# Fitting a nanobody to ribosome-binding factor A

A largely helical site on bacterial ribosome-binding factor A mixes hydrophobic side chains with charged and polar ones. A binder must cover the former without stranding the latter away from water or a bonding partner. All structures and binding effects here are computed, not measured, and may be mistaken.

Target: METQRQKKISSLIQKEVANLISADLRRGGSKNLVISVTQARVSPDLSLCKIYLSIFPSKVSSENLSLIQSNAPRIKHDLSGVLKNHLRKVPELAFFLDDSLDYIDSVEDSIQNPDNPIRG

Starting nanobody: QVQLQESGGGLVEAGGSLRLSCLGSGLTSSIKWMGWFRQAPGKEREFVASIILSIDSTNYADSVKGRFTISRDNAKNTVYLQMSSLKPEDTAVYYCAGERGLFDLVWGQGTQVTVSS

In silico complex, binder last:
């Protein structure tokens, strides 16, 4: 269960990573590539943030995930200026595909609370 | 303005080793990241390995960890991929890529690696 501080930091990282990716996509001229940051989850000790991406078209999702993940140290550096008012140290970043987000969320909800409605 | 040329591909038996080179020319000082991708016939191009040039931070696909090593020489214009314990599934055209910013890629022409069983 995330604390309010974890939720705040996760939401801020989600927003700022989305801004960085969107700006770089425009600069790179990638006309048919759509990348969304669907979720960010920072660890309880704030040392790691898992970032989930939806990448379309799916044919190029693995390649673009790898490009983003291989640049994680540079993305972390770019975030440090934006996050300095919230964190003394920016967490390590790990990136994942979220091409099955609805399925994953449904399974987690069923395990934790079988009668809980699915949020989508 | 930046050009990349791969070399070192060829035919090798399974279990063997091969070293690929990627030579950059032109405005190579703008390149911040270099990496290798590969594409087998009928398959999508996949990431192999990369290096962030300013800090020598490396990253590898799971399928090559422990077998492949990316490195660069003292001149920042050349990147190497040392491939060991090669398997037939490593057969592909290997492409070098250089990146100025995220999604701003320059590609080489590719070099064929064929691993025979």
């Amino acid at each position: 269960m995330e604390t309010q501080r974890q939720k705040k930091i996760s939401s801020l990282i989600q927003k700022e990573v989305a801004n960085l990716i969107s700006a770089d996509l425009r600069r790179g001229g990638s006309k048919n590539l759509v990348i969304s940051v669907t979720q960010a989850r920072v660890s309880p000790d704030l040392s790691l943030c898992k970032i989930y991406l939806s990448i379309f078209p799916s044919k190029v999702s693995s390649e673009n995930l790898s490009l983003i993940q291989s640049n994680a140290p540079r993305i972390k550096h770019d975030l440090s200026g934006v996050l300095k008012n919230h964190l003394r140290k920016v967490p390590e970043l790990a990136f994942f595909l979220d091409d099955s987000l609805d399925y994953i969320d449904s399974v987690e909800d069923s395990i934790q609370n079988p009668d809980n409605p699915i949020r989508g | 303005q930046v050009q990349l040329q791969e070399s070192g591909g060829g035919l090798v038996e399974a279990g063997g080793s091969l070293r690929l080179s990627c030579l950059g020319s032109g405005l190579t000082s703008s390149i911040k990241w270099m990496g290798w991708f590969r594409q087998a016939p009928g398959k999508e191009r996949e990431f192999v390995a990369s290096i962030i040039l300013s800090i020598d931070s490396t990253n590898y696909a799971d399928s090559v960890k422990g077998r492949f090593t990316i490195s660069r020489d003292n001149a920042k214009n050349t990147v190497y991929l040392q491939m060991s314990s090669l398997k037939p599934e490593d057969t592909a055209v290997y492409y070098c890529a250089g990146e100025r910013g995220l999604f701003d890629l320059v590609w080489g022409q590719g070099t064929q690696v064929t691993v025979s069983s």

Residues are numbered sequentially along each chain, without an antibody numbering scheme. Every edit is to the nanobody, and each variant is built from and compared with the template, the best design so far.

## 1. Ile52→Val

Ile52, in CDR2, rests against target Pro73 and Arg74. Ile52→Val is predicted to weaken binding greatly. No reliable complex emerges; valine, one carbon shorter, may fail to reach these residues.

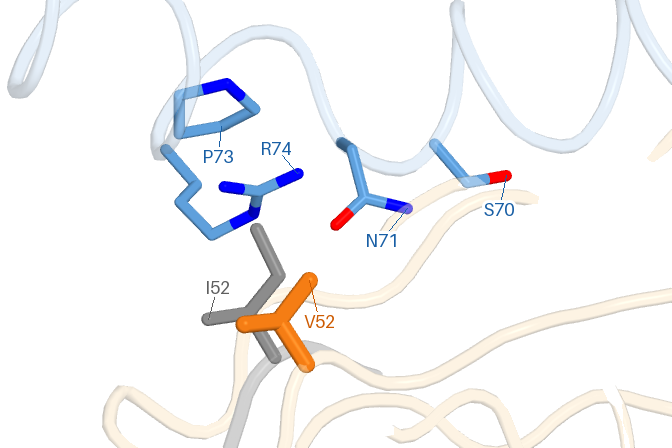
Ile52→Val near target Pro73 and Arg74, with the old side chain gray, the new one orange and target residues blue. These views use one predicted model apiece and draw its polar contacts as dashes; the description keeps to bonds found in a majority of the models.

## 2. Leu102→Met

Leu102, in CDR3, contacts target Asp24, Ile68 and Asn71. Predicted binding after Leu102→Met is stronger. Methionine keeps these neighbors and adds target Ile75, probably because its unbranched, flexible chain reaches farther across the hydrophobic surface. This variant becomes the template.

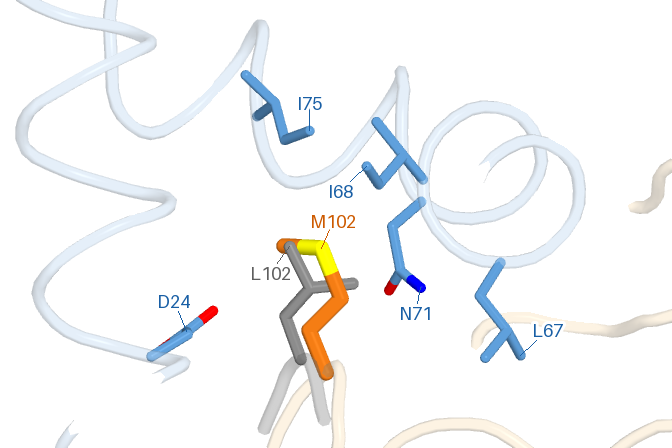
Leu102→Met among target Asp24, Ile68, Asn71 and Ile75.

## 3. Ser50→Pro and Leu105→Asp

Ser50, in CDR2, grazes target Ser70, while Leu105, in CDR3, covers target Leu67. The pair is predicted to reduce affinity sharply. The binding arrangement becomes uncertain. Proline could distort the backbone, and aspartate would put charge beside a hydrocarbon; either may be responsible.

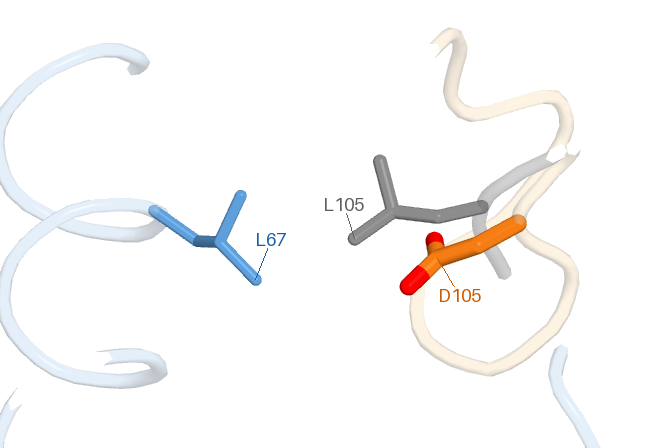
Leu105→Asp beside target Leu67, overlaid on the template's pose.

## 4. Ser50→Gly and Ile52→Pro

These CDR2 positions face target Ser70 and the Pro73–Arg74 stretch, respectively. Together, the edits greatly weaken modelled binding. No dependable placement is found. Glycine loosens a backbone and proline constrains it, so either might reshape CDR2.

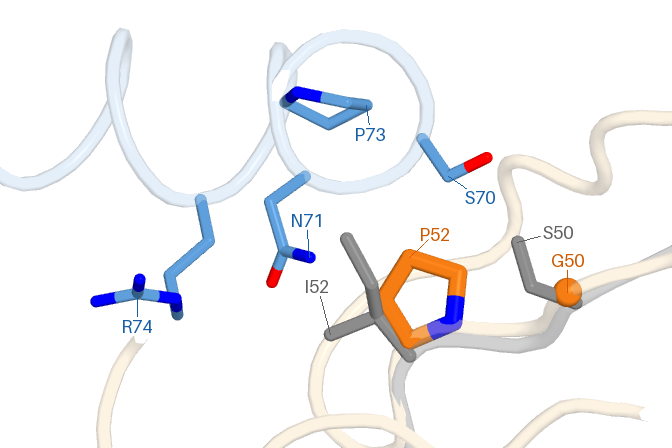
Ser50→Gly and Ile52→Pro near target Ser70, Pro73 and Arg74.

## 5. Ile52→Ser and Phe103→Tyr

Ile52 meets target Pro73 and Arg74; Phe103, in CDR3, nestles among target Ile21, Asp24, Leu25, Leu33, Ile35 and Ile68. Computed binding after these edits is much weaker. The complex is poorly defined, and since both edits add polarity at hydrophobic contacts, neither can be singled out.

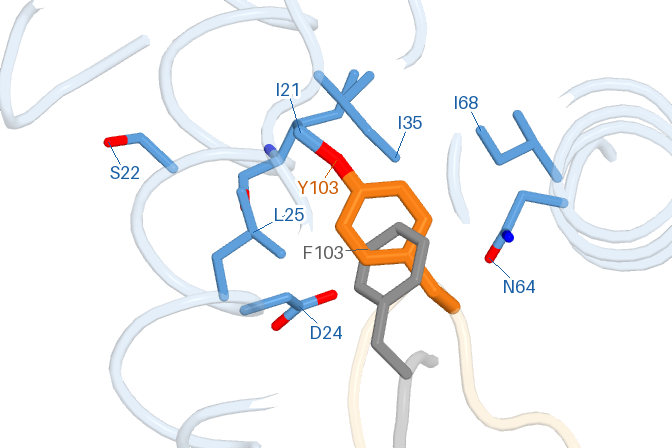
Phe103→Tyr among target Ile21, Leu25, Ile35 and Ile68.

## 6. Phe103→Tyr

Here only the ring in that mostly hydrophobic pocket changes. Phe103→Tyr is predicted to reduce affinity severely. Again no trustworthy complex forms, so the added hydroxyl suffices for the loss. It probably lacks room or a partner to replace the water it sheds.

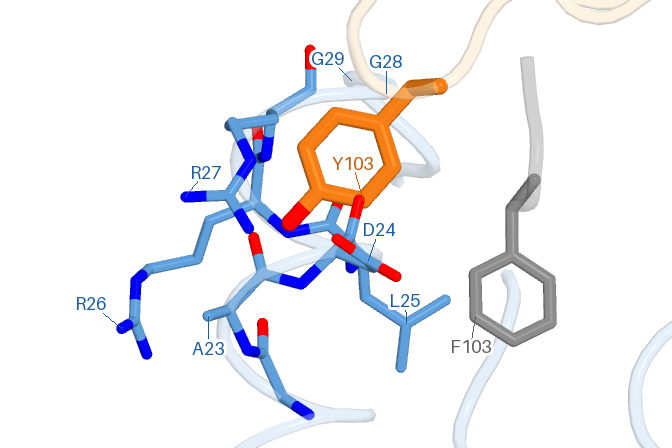
Phe103→Tyr near target Asp24 and Leu25, overlaid on the template's pose.

## 7. Glu99→Gln

Glu99, in CDR3, hydrogen-bonds to target Asn71 and forms a salt bridge with target Arg74. Glu99→Gln markedly weakens predicted binding. The nanobody has no well-defined position. Glutamine keeps the shape but loses the charge, suggesting that this template benefits from an acid near the arginine.

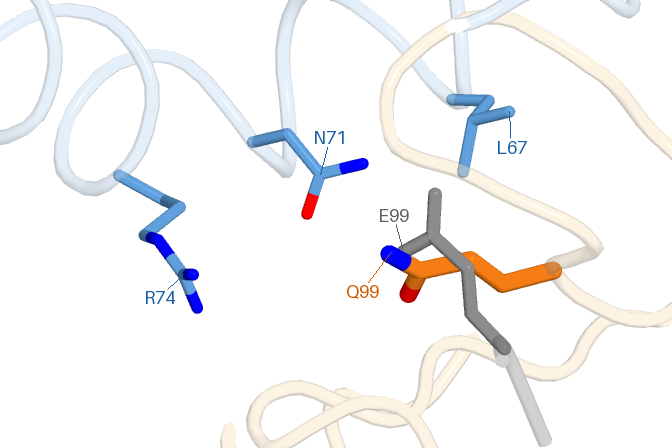
Glu99→Gln near target Asn71 and Arg74.

## 8. Asn59→Ser and Leu105→Trp

Asn59, in CDR2, touches target Ser70, and Leu105 lies against target Leu67. Binding after these edits is expected to be far weaker. No credible arrangement results. The bulky indole may crowd the interface, but its effect cannot be separated from the serine's.

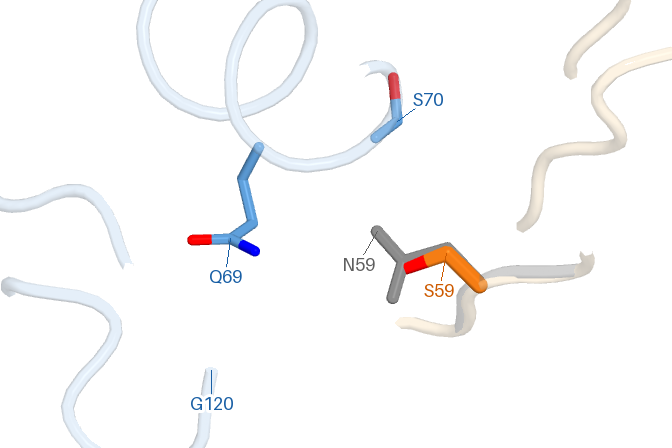
Asn59→Ser near target Gln69 and Ser70, overlaid on the template's pose.

## 9. Glu99→His

The template's glutamate links target Asn71 and Arg74. Glu99→His is predicted to reduce affinity greatly. Histidine still hydrogen-bonds to the asparagine, and the Met102 backbone gains a hydrogen bond to target Asp24, but the salt bridge disappears. These bonds apparently cannot offset the lost charge in this template.

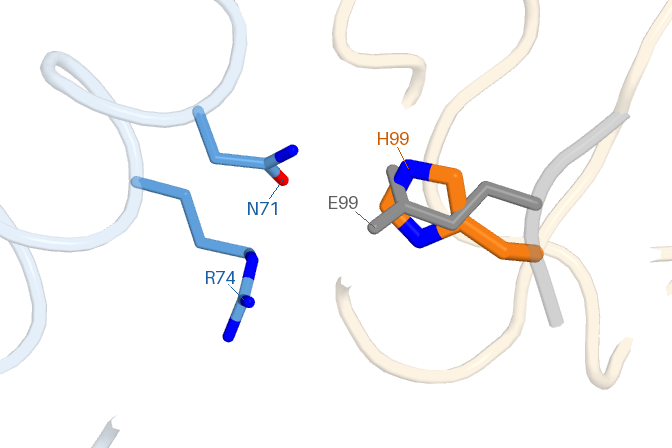
Glu99→His beside target Asn71 and Arg74.

## 10. Ser57→Thr and Glu99→Gln

Ser57, in CDR2, contacts target Pro73, while Glu99 pairs with target Arg74. The combination strongly weakens computed binding. The complex is unresolved, as with Gln99 alone, so threonine provides no evident rescue.

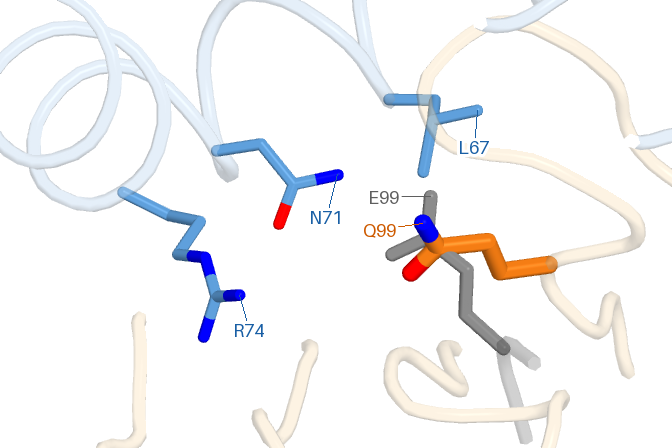
Glu99→Gln with target Leu67, Asn71 and Arg74.

## 11. Ile52→Trp

Ile52 presents a medium-sized hydrocarbon to target Pro73 and Arg74. Predicted binding after Ile52→Trp is much weaker. No convincing fit is found, perhaps because the fused rings are too large for the space.

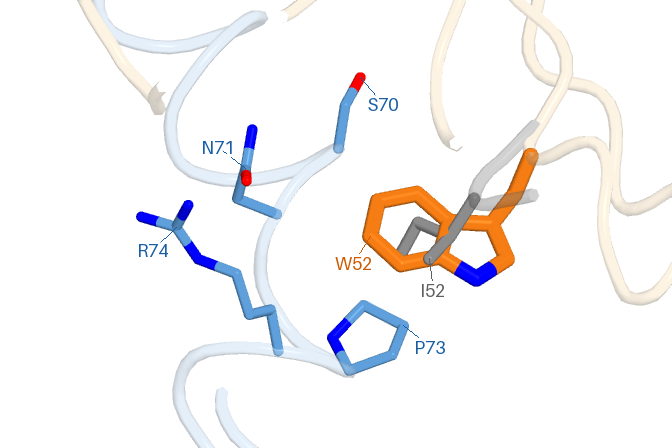
Ile52→Trp near target Pro73 and Arg74.

## 12. Lys32→Glu and Glu99→Gly

Lys32, in CDR1, just brushes target Arg74, and Glu99 bonds to target Asn71 and Arg74. Together, the edits are predicted to enhance affinity, and this variant becomes the template.

Glu32 remains marginal to the arginine, and Gly99 has no persistent target contact. Met102, however, gains contact with target Ile21 and a backbone hydrogen bond to target Asp24. The salt bridge is therefore dispensable here. Glycine may let CDR3 settle closer, while Glu32 may supply negative charge near the arginine, but neither edit is tested alone.

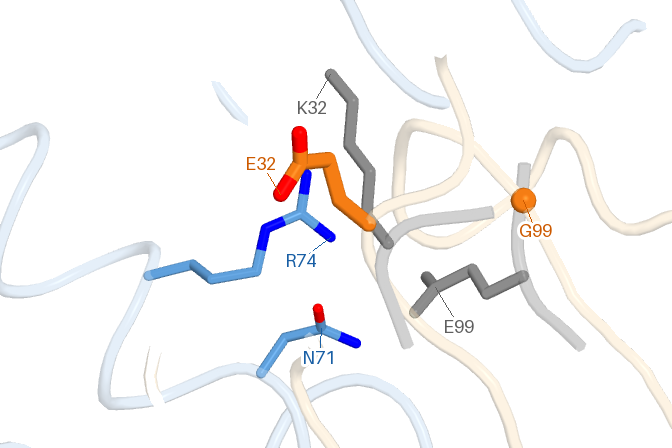
Lys32→Glu and Glu99→Gly with target Asn71 and Arg74.

## 13. Ile52→Phe and Asn59→Tyr

Ile52 adjoins target Pro73 and Arg74, and Asn59 adjoins target Ser70. The pair has little effect on predicted binding, and the template stays.

Phe52 keeps the isoleucine's partners. Tyr59 reaches target Gln69, Ala72 and Pro73 and hydrogen-bonds to the backbone of target Leu93. Binder Trp33 and Ser50 also gain hydrogen bonds, but Trp33 leaves target Leu67, and framework Phe37 and Arg45 lose target Glu63. Gains and losses seem to cancel.

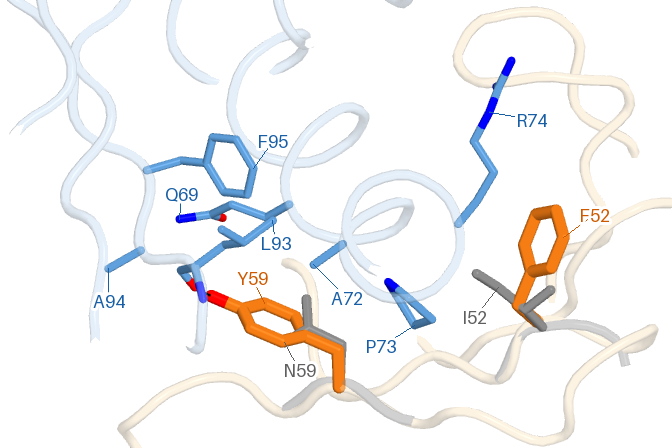
Ile52→Phe and Asn59→Tyr near target Gln69, Pro73, Arg74 and Leu93, with the template overlaid on the new pose.

## 14. Trp33→Tyr and Asp104→Thr

Trp33, in CDR1, covers target Leu67 and hydrogen-bonds to target Ser70. Asp104, in CDR3, sits near the like-charged target Asp24. Modelled binding after these edits is weaker.

Tyr33 keeps the hydrogen bond and touches target Asn71 but loses the leucine; Thr104 meets target Gly28. CDR2 contacts shift, and framework Phe37 and Phe47 lose target Glu63 and Ser66. Lost surface contact may outweigh any relief of charge repulsion.

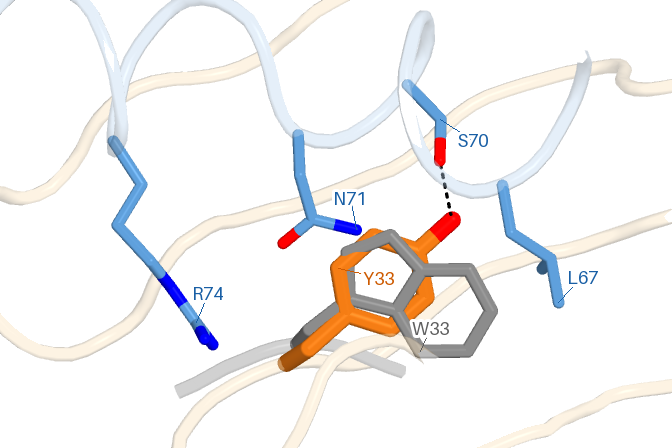
Trp33→Tyr near target Leu67, Ser70 and Asn71.

## 15. Gly101→Val

Gly101, in CDR3, lightly touches target Asp24 and Arg74. Gly101→Val is predicted to reduce affinity. Valine contacts target Asp24 and Arg27, but Met102 loses target Ile21. The branched side chain probably displaces the loop, trading a hydrophobic partner for less suitable charged ones.

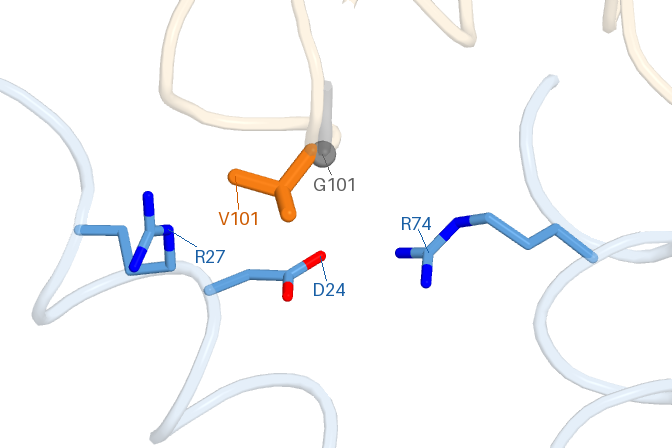
Gly101→Val among target Asp24, Arg27 and Arg74.

## 16. Asn59→Leu and Asp104→Tyr

Asn59 borders target Ser70, and Asp104 lies close to target Asp24. The edits greatly weaken predicted binding.

Leu59 touches target Ser70 and Pro73, while Tyr104 only skims target Gly28. Framework contacts with target Glu63 and Ser66 vanish, including the Arg45 salt bridge. Variant 13 loses that bridge with little net cost, so these contacts do not fully explain the decline.

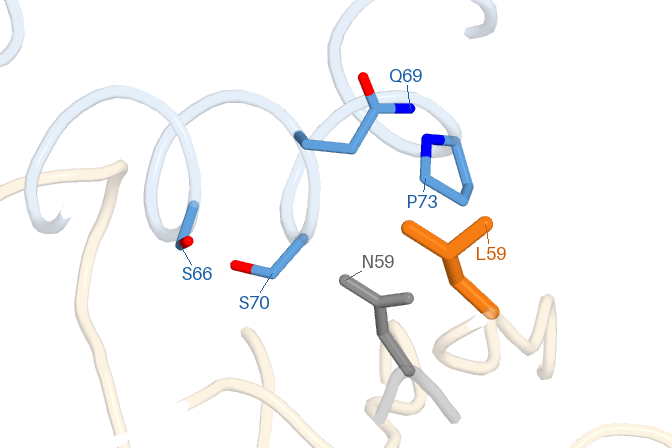
Asn59→Leu near target Ser70 and Pro73.

## 17. Ser50→Thr and Asn59→Ser

Both original residues touch target Ser70, Ser50 only faintly. Computed binding after these edits is about the same, so the template stays.

Thr50 rests against target Ser70 and hydrogen-bonds to its backbone, while Ser59 contacts target Pro73. Binder Ile55 gains target His77, but Ile52 loses the proline and Phe37 loses target Glu63. The exchange appears roughly even.

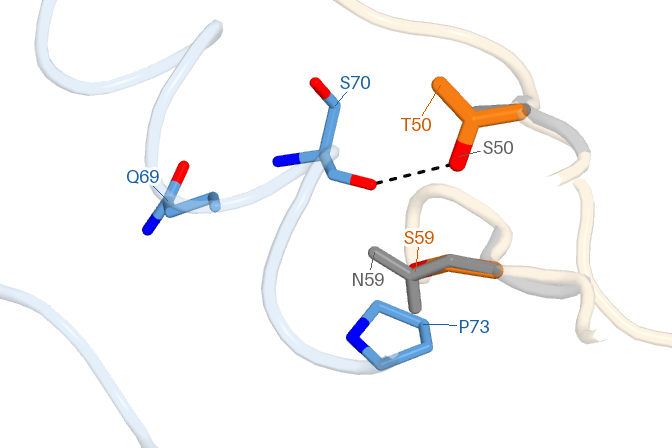
Ser50→Thr and Asn59→Ser near target Ser70 and Pro73, with the template overlaid on the new pose.

## What the target favors

The best design is variant 12, carrying Lys32→Glu, Glu99→Gly and Leu102→Met. It is predicted to bind far better than the starting nanobody, although its modelled interface is only moderately certain.

Final nanobody: QVQLQESGGGLVEAGGSLRLSCLGSGLTSSIEWMGWFRQAPGKEREFVASIILSIDSTNYADSVKGRFTISRDNAKNTVYLQMSSLKPEDTAVYYCAGGRGMFDLVWGQGTQVTVSS

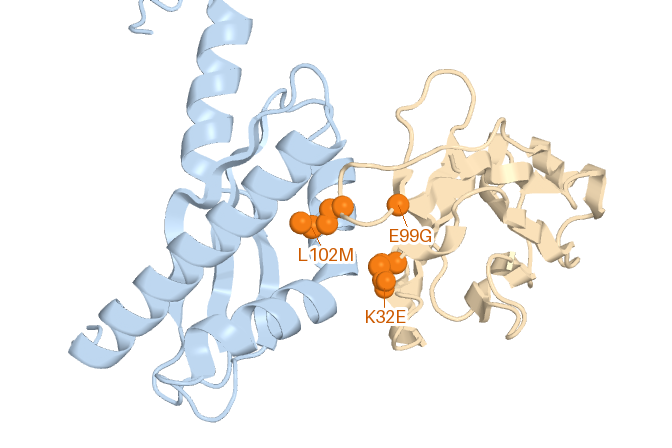
The final complex, with the target pale blue, the binder pale orange and side chains that differ from the start as orange spheres.

The predictions favor a hydrophobic anchor in CDR3: phenylalanine at binder position 103, among target Ile21, Leu25, Leu33, Ile35 and Ile68, and flexible methionine at 102, reaching target Ile75. Binder Trp33 and Leu105 cover target Leu67, while framework Phe37, Arg45 and Phe47 extend the interface to target Glu63 and Ser66.

Binder position 52 suits isoleucine against target Pro73 and Arg74; phenylalanine is tolerated alongside Tyr59, whereas valine and tryptophan fare poorly. Near that arginine, the predictions prefer Glu32 with Gly99 to the original salt bridge.

They disfavor a hydroxyl on the ring at binder position 103, valine in place of Gly101, and glutamine or histidine at 99 alongside Lys32. Removing the apparent repulsion at Asp104 brings no predicted gain in either pair tested. Throughout, a new contact is best judged together with the contacts it displaces.